# Designing a minibinder for a helix-turn-helix protein

The target is a helix-turn-helix DNA-binding protein, and the binder is a helical miniprotein of 84 residues. All structures and outcomes here are computed, not measured.

Target sequence: MSDMMTGAELKVQLTGLGLTPVWLAERLGVASRTIIRWFDLPEVPAKAAAEIDRITQVTEEEMHRLVTNAEHGPLGAVIRTERTDHQAVRFPNTLPATWHRALTYRVVYALRSSGLNVTVEYEDPFNHGASGESA

Starting binder: MELTEEQKRDLKDMIRLIADYTPEGLEANDAILLKQAREFFKDMSLEALEAALEEVKKADIPEYQRRALVRWFKRLIEEKKEEE

In silico complex, binder last:
């Protein structure tokens, strides 16, 4: 699937995925200034477009899975999202918490658009105060 | 001494790299961004680093971003002096 992607679209896609130029630079093995300069090009290198396409597909697949699970579950859905990159995220090999929050936004938007009551909570192991009862 | 056009472009690119960070994001990513600054400016002489620092002090950017860039350039200047 070959797609032309403008530098402007690359910037838009990174923003919408909750990813940074630094993250992408590490993923592609280039300098961060190279990514910044690609934003000004009428067409970015194919490897950048291909990686964004891959991540977009992963994001859409995960969104679909989470939406489907919530629609088949309890009437009030609780959707968990990552607070921070702490410990569980290793740059550049994994998707950061900002990506996960961007994914969460898509899931919540889809569920609320279909009329579900949705609560968003952080996925924290201990010190975040799990339910809304903590101060 | 004035920066070369490529050095000016590198400085603008670094400012663009950090432009979308919030104050909290910039603080949380300080070590990562310092590493990026080292890479962006690795070929600058001491004189060029000092000129870039003065340009940053005058740049039309939010104060929290200026403060971070000033701190990073001061670190780079110290590191360059240690190399010599």
């Amino acid at each position: 699937m070959s797609d032309m992607m403008t530098g402007a679209e690359l910037k838009v896609q990174l923003t919408g995925l909750g990813l940074t130029p630094v993250w992408l630079a590490e993923r592609l093995g280039v300098a961060s200034r190279t990514i910044i300069r690609w934003f000004d090009l009428p067409e970015v290198p194919a490897k950048a477009a291909a990686e964004i396409d891959r991540i977009t597909q992963v994001t859409e697949e995960e969104m679909h899975r989470l939406v489907t699970n919530a629609e088949h579950g309890p009437l009030g859905a609780v959707i968990r999202t990552e607070r921070t990159d702490h410990q569980a995220v290793r740059f550049p090999n994994t998707l950061p918490a900002t990506w996960h929050r961007a994914l969460t936004y898509r899931v919540v938007y889809a569920l609320r658009s279909s009329g579900l009551n949705v609560t968003v909570e952080y996925e924290d192991p201990f010190n975040h105060g799990a339910s809304g009862e903590s101060a | 001494m004035e920066l070369t056009e490529e050095q000016k472009r590198d400085l603008k690119d670094m400012i663009r790299l950090i432009a979308d960070y919030t104050p909290e994001g910039l603080e949380a990513n300080d070590a990562i961004l310092l590493k990026q600054a080292r890479e962006f400016f690795k070929d600058m002489s001491l004189e060029a680093l000092e000129a870039a620092l003065e340009e940053v002090k005058k740049a039309d950017i939010p104060e929290y971003q200026r403060r971070a860039l000033v701190r990073w350039f001061k670190r780079l200047i110290e590191e360059k002096k240690e190399e010599e």

The site is mostly helical, with nonpolar Pro21, Val22 and Ile36, polar Ser32, and charged Arg33, Arg37 and Asp40. The binder meets it with its first two helices. Each variant is compared with the baseline, the best design so far.

## Aspartate 10 to tryptophan

Q: Is this mutation predicted to be beneficial, detrimental or neutral?

A: Strongly detrimental. Binder Asp10, on helix 1, forms a salt bridge with target Arg37, which uncharged tryptophan cannot do. The variant has no reliable pose, so the cause is uncertain.

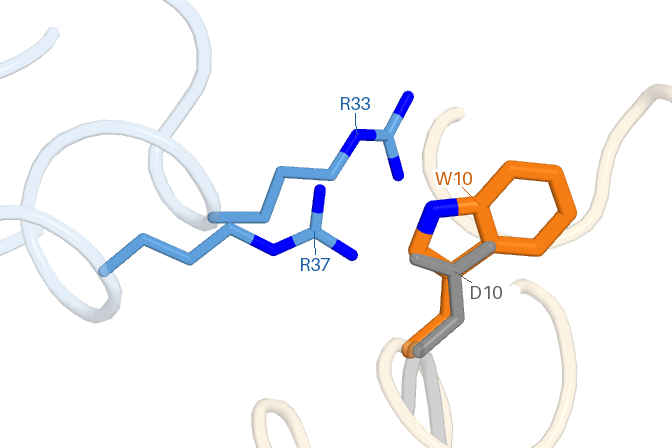
Aspartate 10 to tryptophan, overlaid on the baseline pose, with the old side chain gray, the new one orange and target Arg33 and Arg37 blue. In every panel, a dashed line is a polar contact in that particular model; some don't hold up in repeat predictions, and the text doesn't count them.

## Arginine 16 to glutamate

Q: Is this variant predicted to hold the target as well as before?

A: Yes, about as well. Binder Arg16, on helix 1, pairs with target Asp40 and hydrogen-bonds to the backbone of Ile36. Glutamate gives up both but still rests against Ile36 and pairs with target Lys11, which probably compensates. Arginine stays.

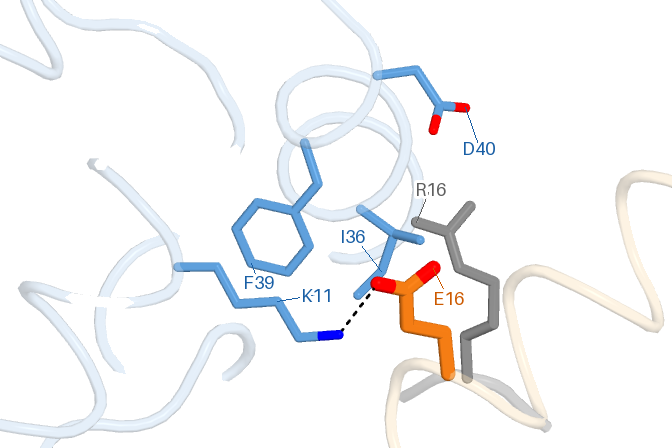
Arginine 16 to glutamate, with target Lys11, Ile36, Phe39 and Asp40.

## Aspartate 20 to serine

Q: Does predicted binding survive intact?

A: No, it weakens. Binder Asp20, on helix 1, only grazes target Lys11. Serine lies against target Pro21, and binder Tyr21 meets target Thr20. These gains do not explain the decline; losing negative charge near Lys11 might.

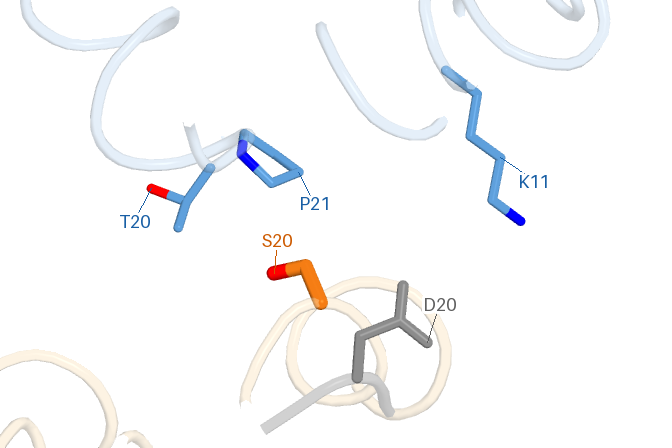
Aspartate 20 to serine, with target Lys11, Thr20 and Pro21.

## Glutamate 6 to isoleucine, leucine 17 to methionine, phenylalanine 40 to leucine

Q: Which label fits the prediction: beneficial, detrimental or neutral?

A: Strongly detrimental. In the baseline, binder Glu6 pairs with target Arg37, Leu17 nestles among target Pro21, Val22, Ser32 and Ile36, and Phe40, on helix 2, covers target Ser32 and Arg33. No dependable complex emerges, and no single mutation can be blamed.

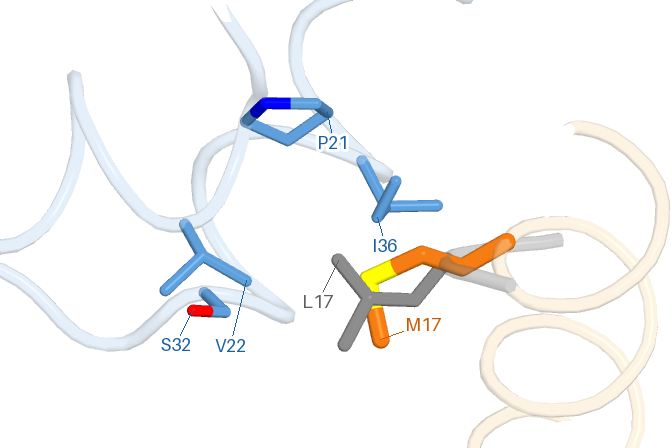
Leucine 17 to methionine, overlaid on the baseline pose, with target Pro21, Val22, Ser32 and Ile36.

## Glutamate 6 to aspartate, arginine 9 to glutamine, arginine 16 to glutamate

Q: Is the modelled grip as good as before?

A: No, it is looser. The shorter Asp6 loses the bridge to target Arg37, and Gln9 only brushes that residue, which Arg9 leaned on. Glu16 pairs with target Lys11 and touches Ile36 and Phe39. Since it was neutral alone, suspicion falls on the other mutations.

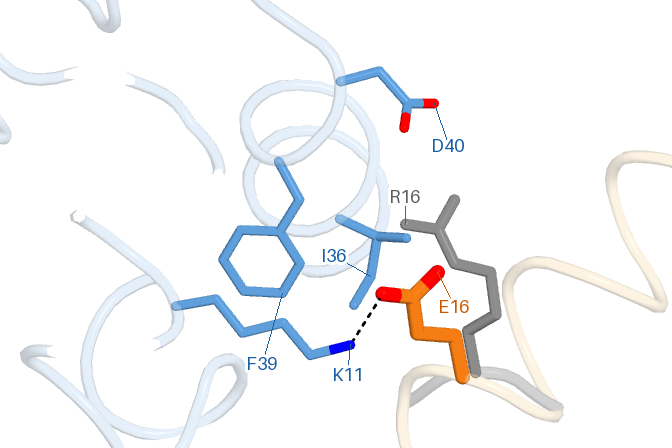
Arginine 16 to glutamate, with target Lys11, Ile36, Phe39 and Asp40.

## Phenylalanine 40 to glutamate

Q: Does computed binding come through intact?

A: No, it weakens sharply. Glutamate might seem a natural partner for target Arg33, but no trustworthy pose is found. The binder's flat ring against target Ser32 and Arg33 apparently offers more than an opposite charge does.

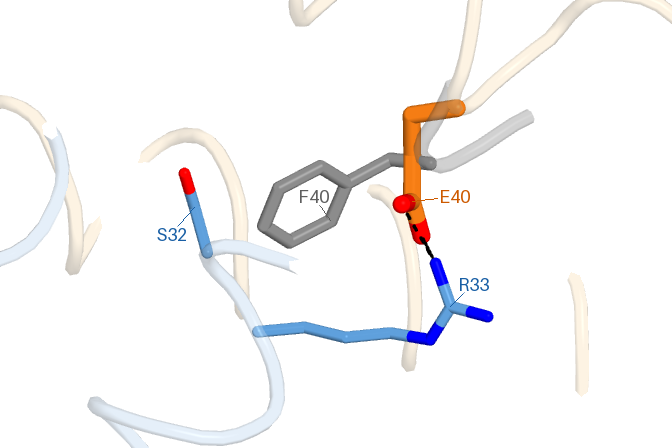
Phenylalanine 40 to glutamate, with target Ser32 and Arg33.

## Glutamate 6 to aspartate, glutamine 36 to serine

Q: Is the predicted effect beneficial, detrimental or neutral?

A: Detrimental. Asp6 again falls short of target Arg37. On helix 2, binder Gln36 touches target Val22 and hydrogen-bonds to Ser32, whereas serine scarcely reaches either. Binder Ile32 picks up Val22, but evidently does not make up for the shortened side chains.

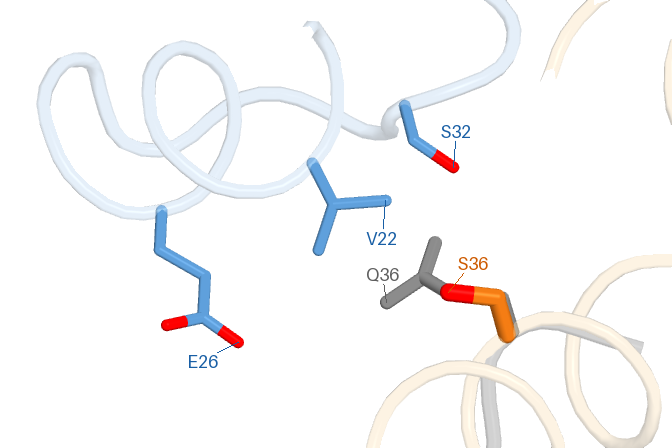
Glutamine 36 to serine, with target Val22, Glu26 and Ser32.

## Aspartate 10 to methionine, leucine 17 to glycine

Q: Is this variant expected to hold on as well as the baseline?

A: No, far less well, and its placement is uncertain. Methionine cannot bridge to target Arg37. Glycine removes the side chain covering target Pro21, Val22 and Ile36, and tends to destabilize helices. Either could contribute.

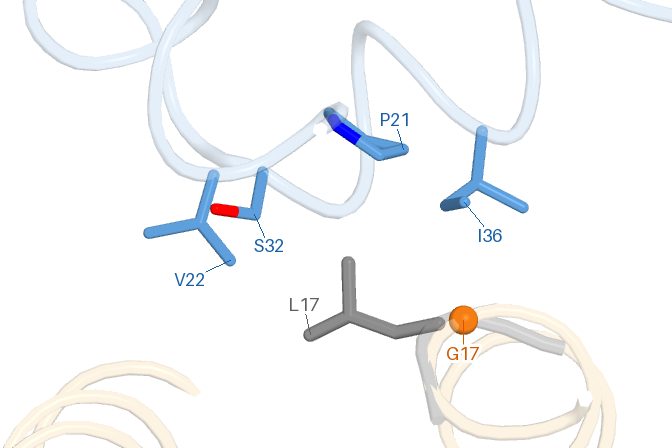
Leucine 17 to glycine, overlaid on the baseline pose, with target Pro21, Val22, Ser32 and Ile36.

## Phenylalanine 40 to serine

Q: Is predicted binding preserved?

A: No, it falls steeply. The variant finds no convincing pose, probably because serine is too small to replace the ring against target Ser32 and Arg33.

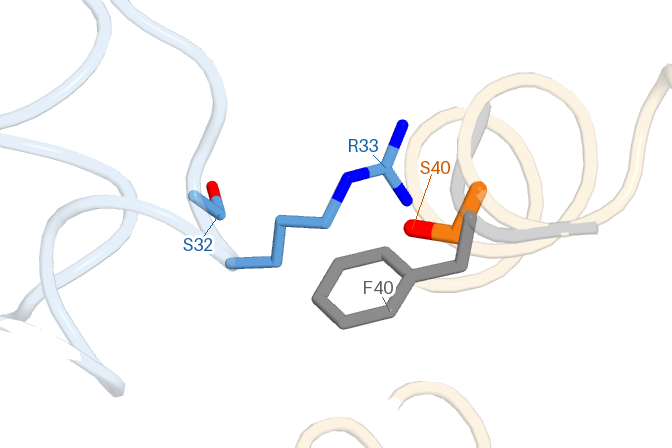
Phenylalanine 40 to serine, overlaid on the baseline pose, with target Ser32 and Arg33.

## Phenylalanine 40 to tryptophan

Q: Beneficial, detrimental or neutral, as modelled?

A: Beneficial. Tryptophan keeps an aromatic face against target Ser32 and Arg33 and adds a hydrogen bond to Ser32, plausibly through its ring NH. Binder Leu17 loses touch with Ser32, apparently at little cost. Trp40 joins the baseline.

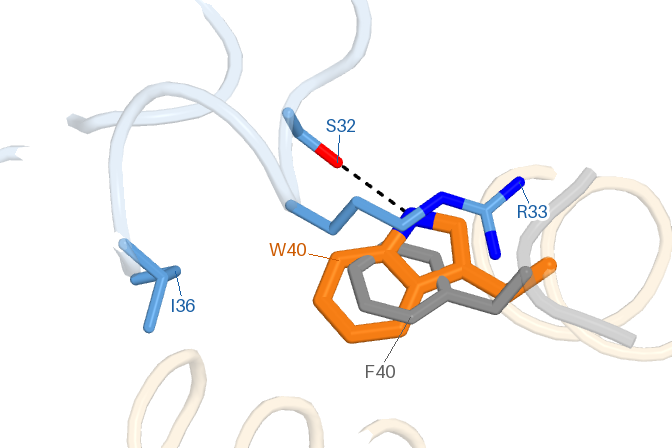
Phenylalanine 40 to tryptophan, with target Ser32, Arg33 and Ile36.

## Arginine 16 to isoleucine, aspartate 20 to glutamate

Q: Is the predicted hold as firm as before?

A: No, it is much weaker, with no reliable pose. Isoleucine can neither reproduce arginine's polar bonds to target Ile36 and Asp40 nor pair with Lys11, while glutamate keeps position 20's charge. That points tentatively to isoleucine.

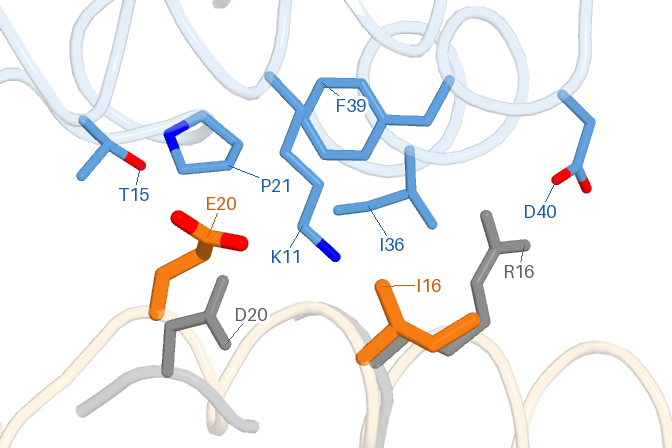
Arginine 16 to isoleucine and aspartate 20 to glutamate, with target Lys11, Pro21, Ile36 and Asp40.

## Methionine 14 to phenylalanine, aspartate 20 to glutamate

Q: Does modelled binding survive intact?

A: Yes, and it improves. The longer Glu20 forms a salt bridge with target Lys11 and rests on Pro21. Binder Tyr21 also meets target Thr20, and Trp40 reaches target Ile36. Position 14, on helix 1, makes no lasting target contact either way, but an indirect contribution remains possible. Both mutations enter the baseline.

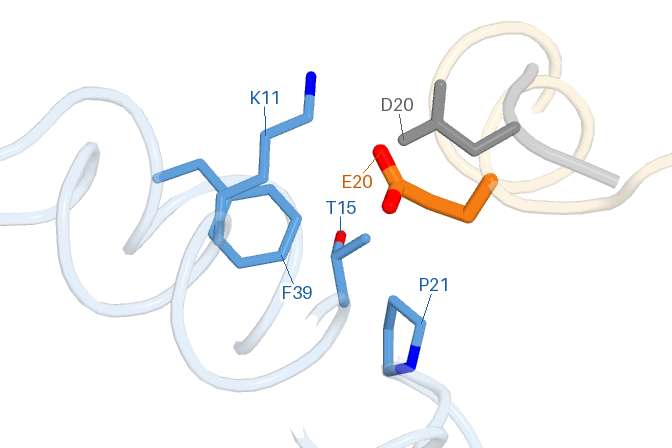
Aspartate 20 to glutamate, with target Lys11, Thr15, Pro21 and Phe39.

## Arginine 9 to aspartate, arginine 16 to glutamate, glutamate 55 to arginine

Q: Is this combination predicted to be beneficial, detrimental or neutral?

A: Strongly detrimental. Asp9 loses a faint contact with target Arg37, and position 55, on helix 3, stays off the interface. Glu16 again trades target Asp40 for Lys11. That lysine is now the baseline partner of binder Glu20, so the acids may compete, though the mutations' effects cannot be separated.

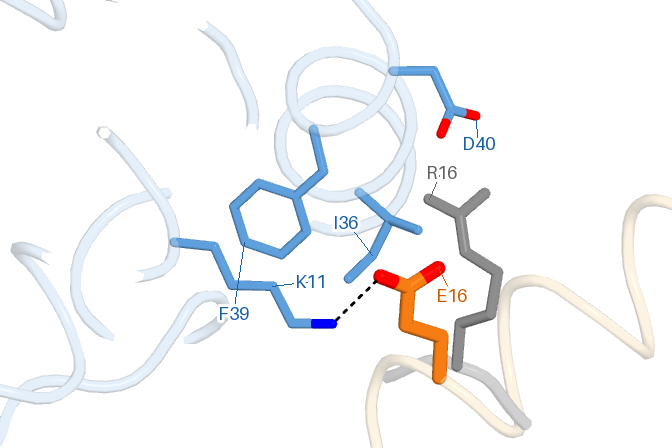
Arginine 16 to glutamate, with target Lys11, Ile36, Phe39 and Asp40.

## Aspartate 10 to tryptophan, threonine 22 to serine, glutamate 82 to arginine

Q: Is this variant computed to hold on as well as before?

A: No, far less well, and no credible complex forms. Binder Asp10 bridges both target Arg33 and Arg37 in this baseline, whereas Thr22 and Glu82 have no stable target contacts. Position 10 is the likeliest cause.

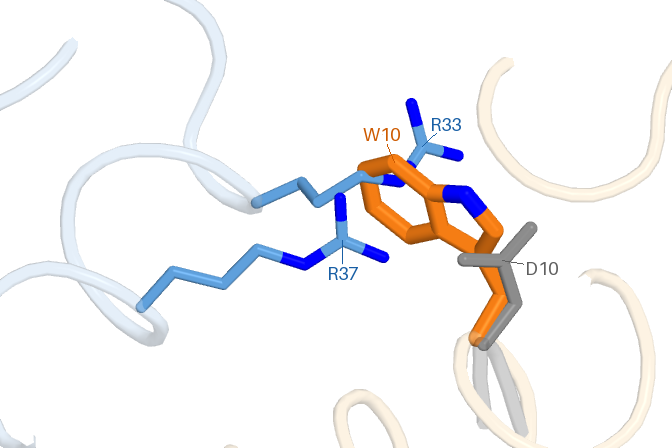
Aspartate 10 to tryptophan, overlaid on the baseline pose, with target Arg33 and Arg37.

## Arginine 9 to glutamate, arginine 16 to histidine, alanine 28 to serine

Q: Does predicted binding remain intact?

A: No, it weakens. His16 only skims target Ile36, losing the backbone hydrogen bond and the bridge to Asp40, probably the main cost. Glu9 grazes target Arg37 as arginine did, and Ser28, on helix 2, drops a marginal contact with target Ser134.

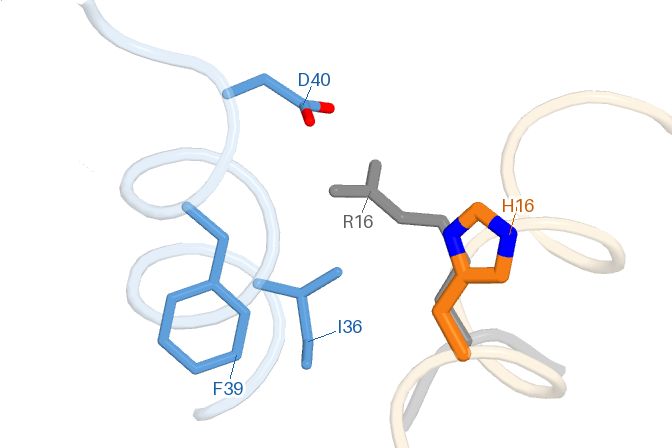
Arginine 16 to histidine, with target Ile36, Phe39 and Asp40.

## Aspartate 13 to glutamate, arginine 16 to tyrosine, isoleucine 32 to valine

Q: Is the computed effect beneficial, detrimental or neutral?

A: Strongly detrimental, with no dependable pose. Binder Asp13 lies against target Ile36 and pairs with Arg37, a fit that extra length could upset. Tyr16 cannot form the salt bridge to target Asp40, and binder Ile32 has only a slight contact with Val22 to lose. The cause is unresolved.

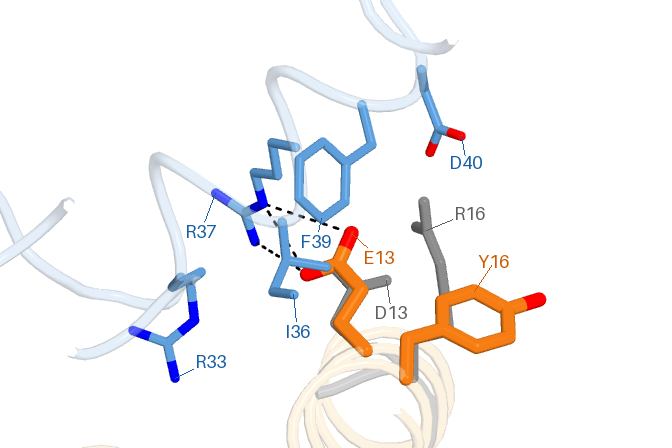
Aspartate 13 to glutamate and arginine 16 to tyrosine, with target Arg33, Ile36, Arg37 and Asp40.

## Threonine 22 to serine

Q: Is the expected grip as good as the baseline's?

A: Yes, about the same. Neither side chain at this binder loop position engages the target steadily, so the lost methyl group seems unimportant. Threonine stays.

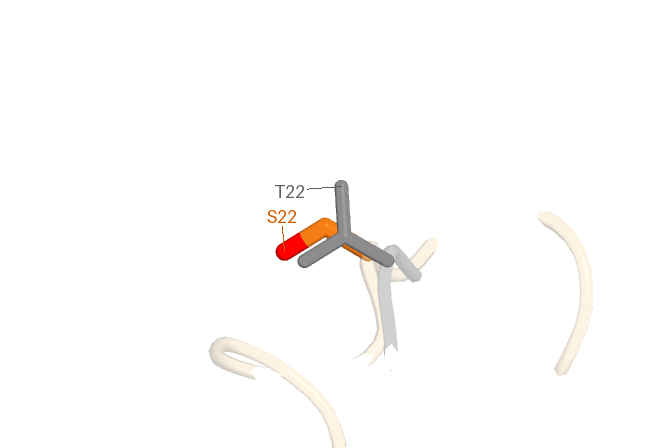
Threonine 22 to serine, with no target residue close enough to draw.

## Arginine 9 to aspartate, aspartate 10 to tryptophan, glutamine 36 to glutamate

Q: Does predicted binding survive these mutations intact?

A: Yes, and it improves. Trp10 gives up aspartate's salt bridges and lies against target Arg33, which binder Asp13 now also touches and pairs with. Asp9 grazes Arg33 instead of Arg37, and Glu36 keeps glutamine's contacts with target Val22 and Ser32. Trp40 loses its backbone hydrogen bond with Arg33 and its contact with Ile36.

Trp10 fared badly twice before; the new acids may now replace the negative charge it removes. No mutation can be credited alone, and all three are kept.

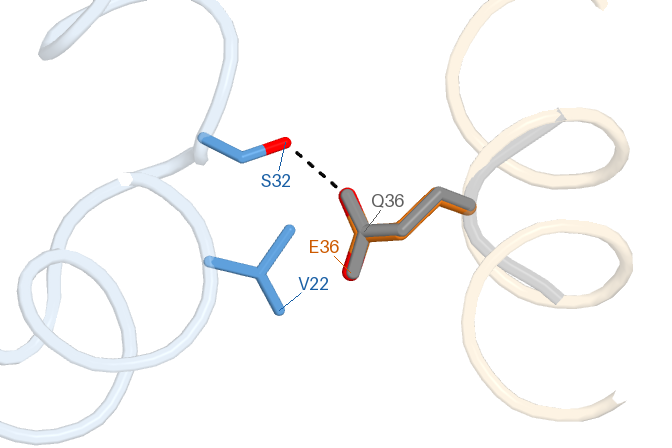
Glutamine 36 to glutamate, with target Val22 and Ser32.

## What the target wants

The best design carries Asp9, Trp10, Phe14, Glu20, Glu36 and Trp40. It is predicted to bind far better than the starting binder, with a confidently modelled interface.

Final binder: MELTEEQKDWLKDFIRLIAEYTPEGLEANDAILLKEAREWFKDMSLEALEAALEEVKKADIPEYQRRALVRWFKRLIEEKKEEE

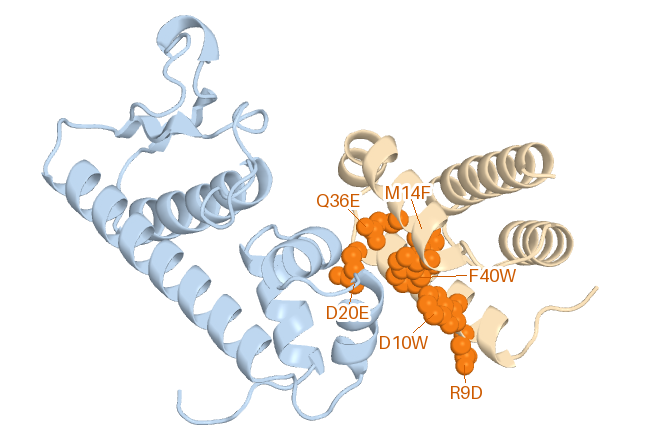
The final complex, with the target pale blue, the binder pale orange and the changed side chains as orange spheres.

The predictions favor a large aromatic at binder position 40, preferably tryptophan, against target Ser32 and Arg33. They favor long polar side chains nearby: Arg16 for target Ile36 and Asp40, Glu20 for Lys11, and glutamine or glutamate at 36 for Val22 and Ser32. Binder Leu17 covers the nonpolar patch and Asp13 pairs with target Arg33 and Arg37, though neither was changed alone.

The predictions disfavor serine or glutamate at binder position 40, serine at 20, and combinations that shorten residues 6 or 36 or leave 16 uncharged. Position 10 is best kept acidic unless its surroundings change too: tryptophan is favored there only in the design that also carries Asp9 and Glu36.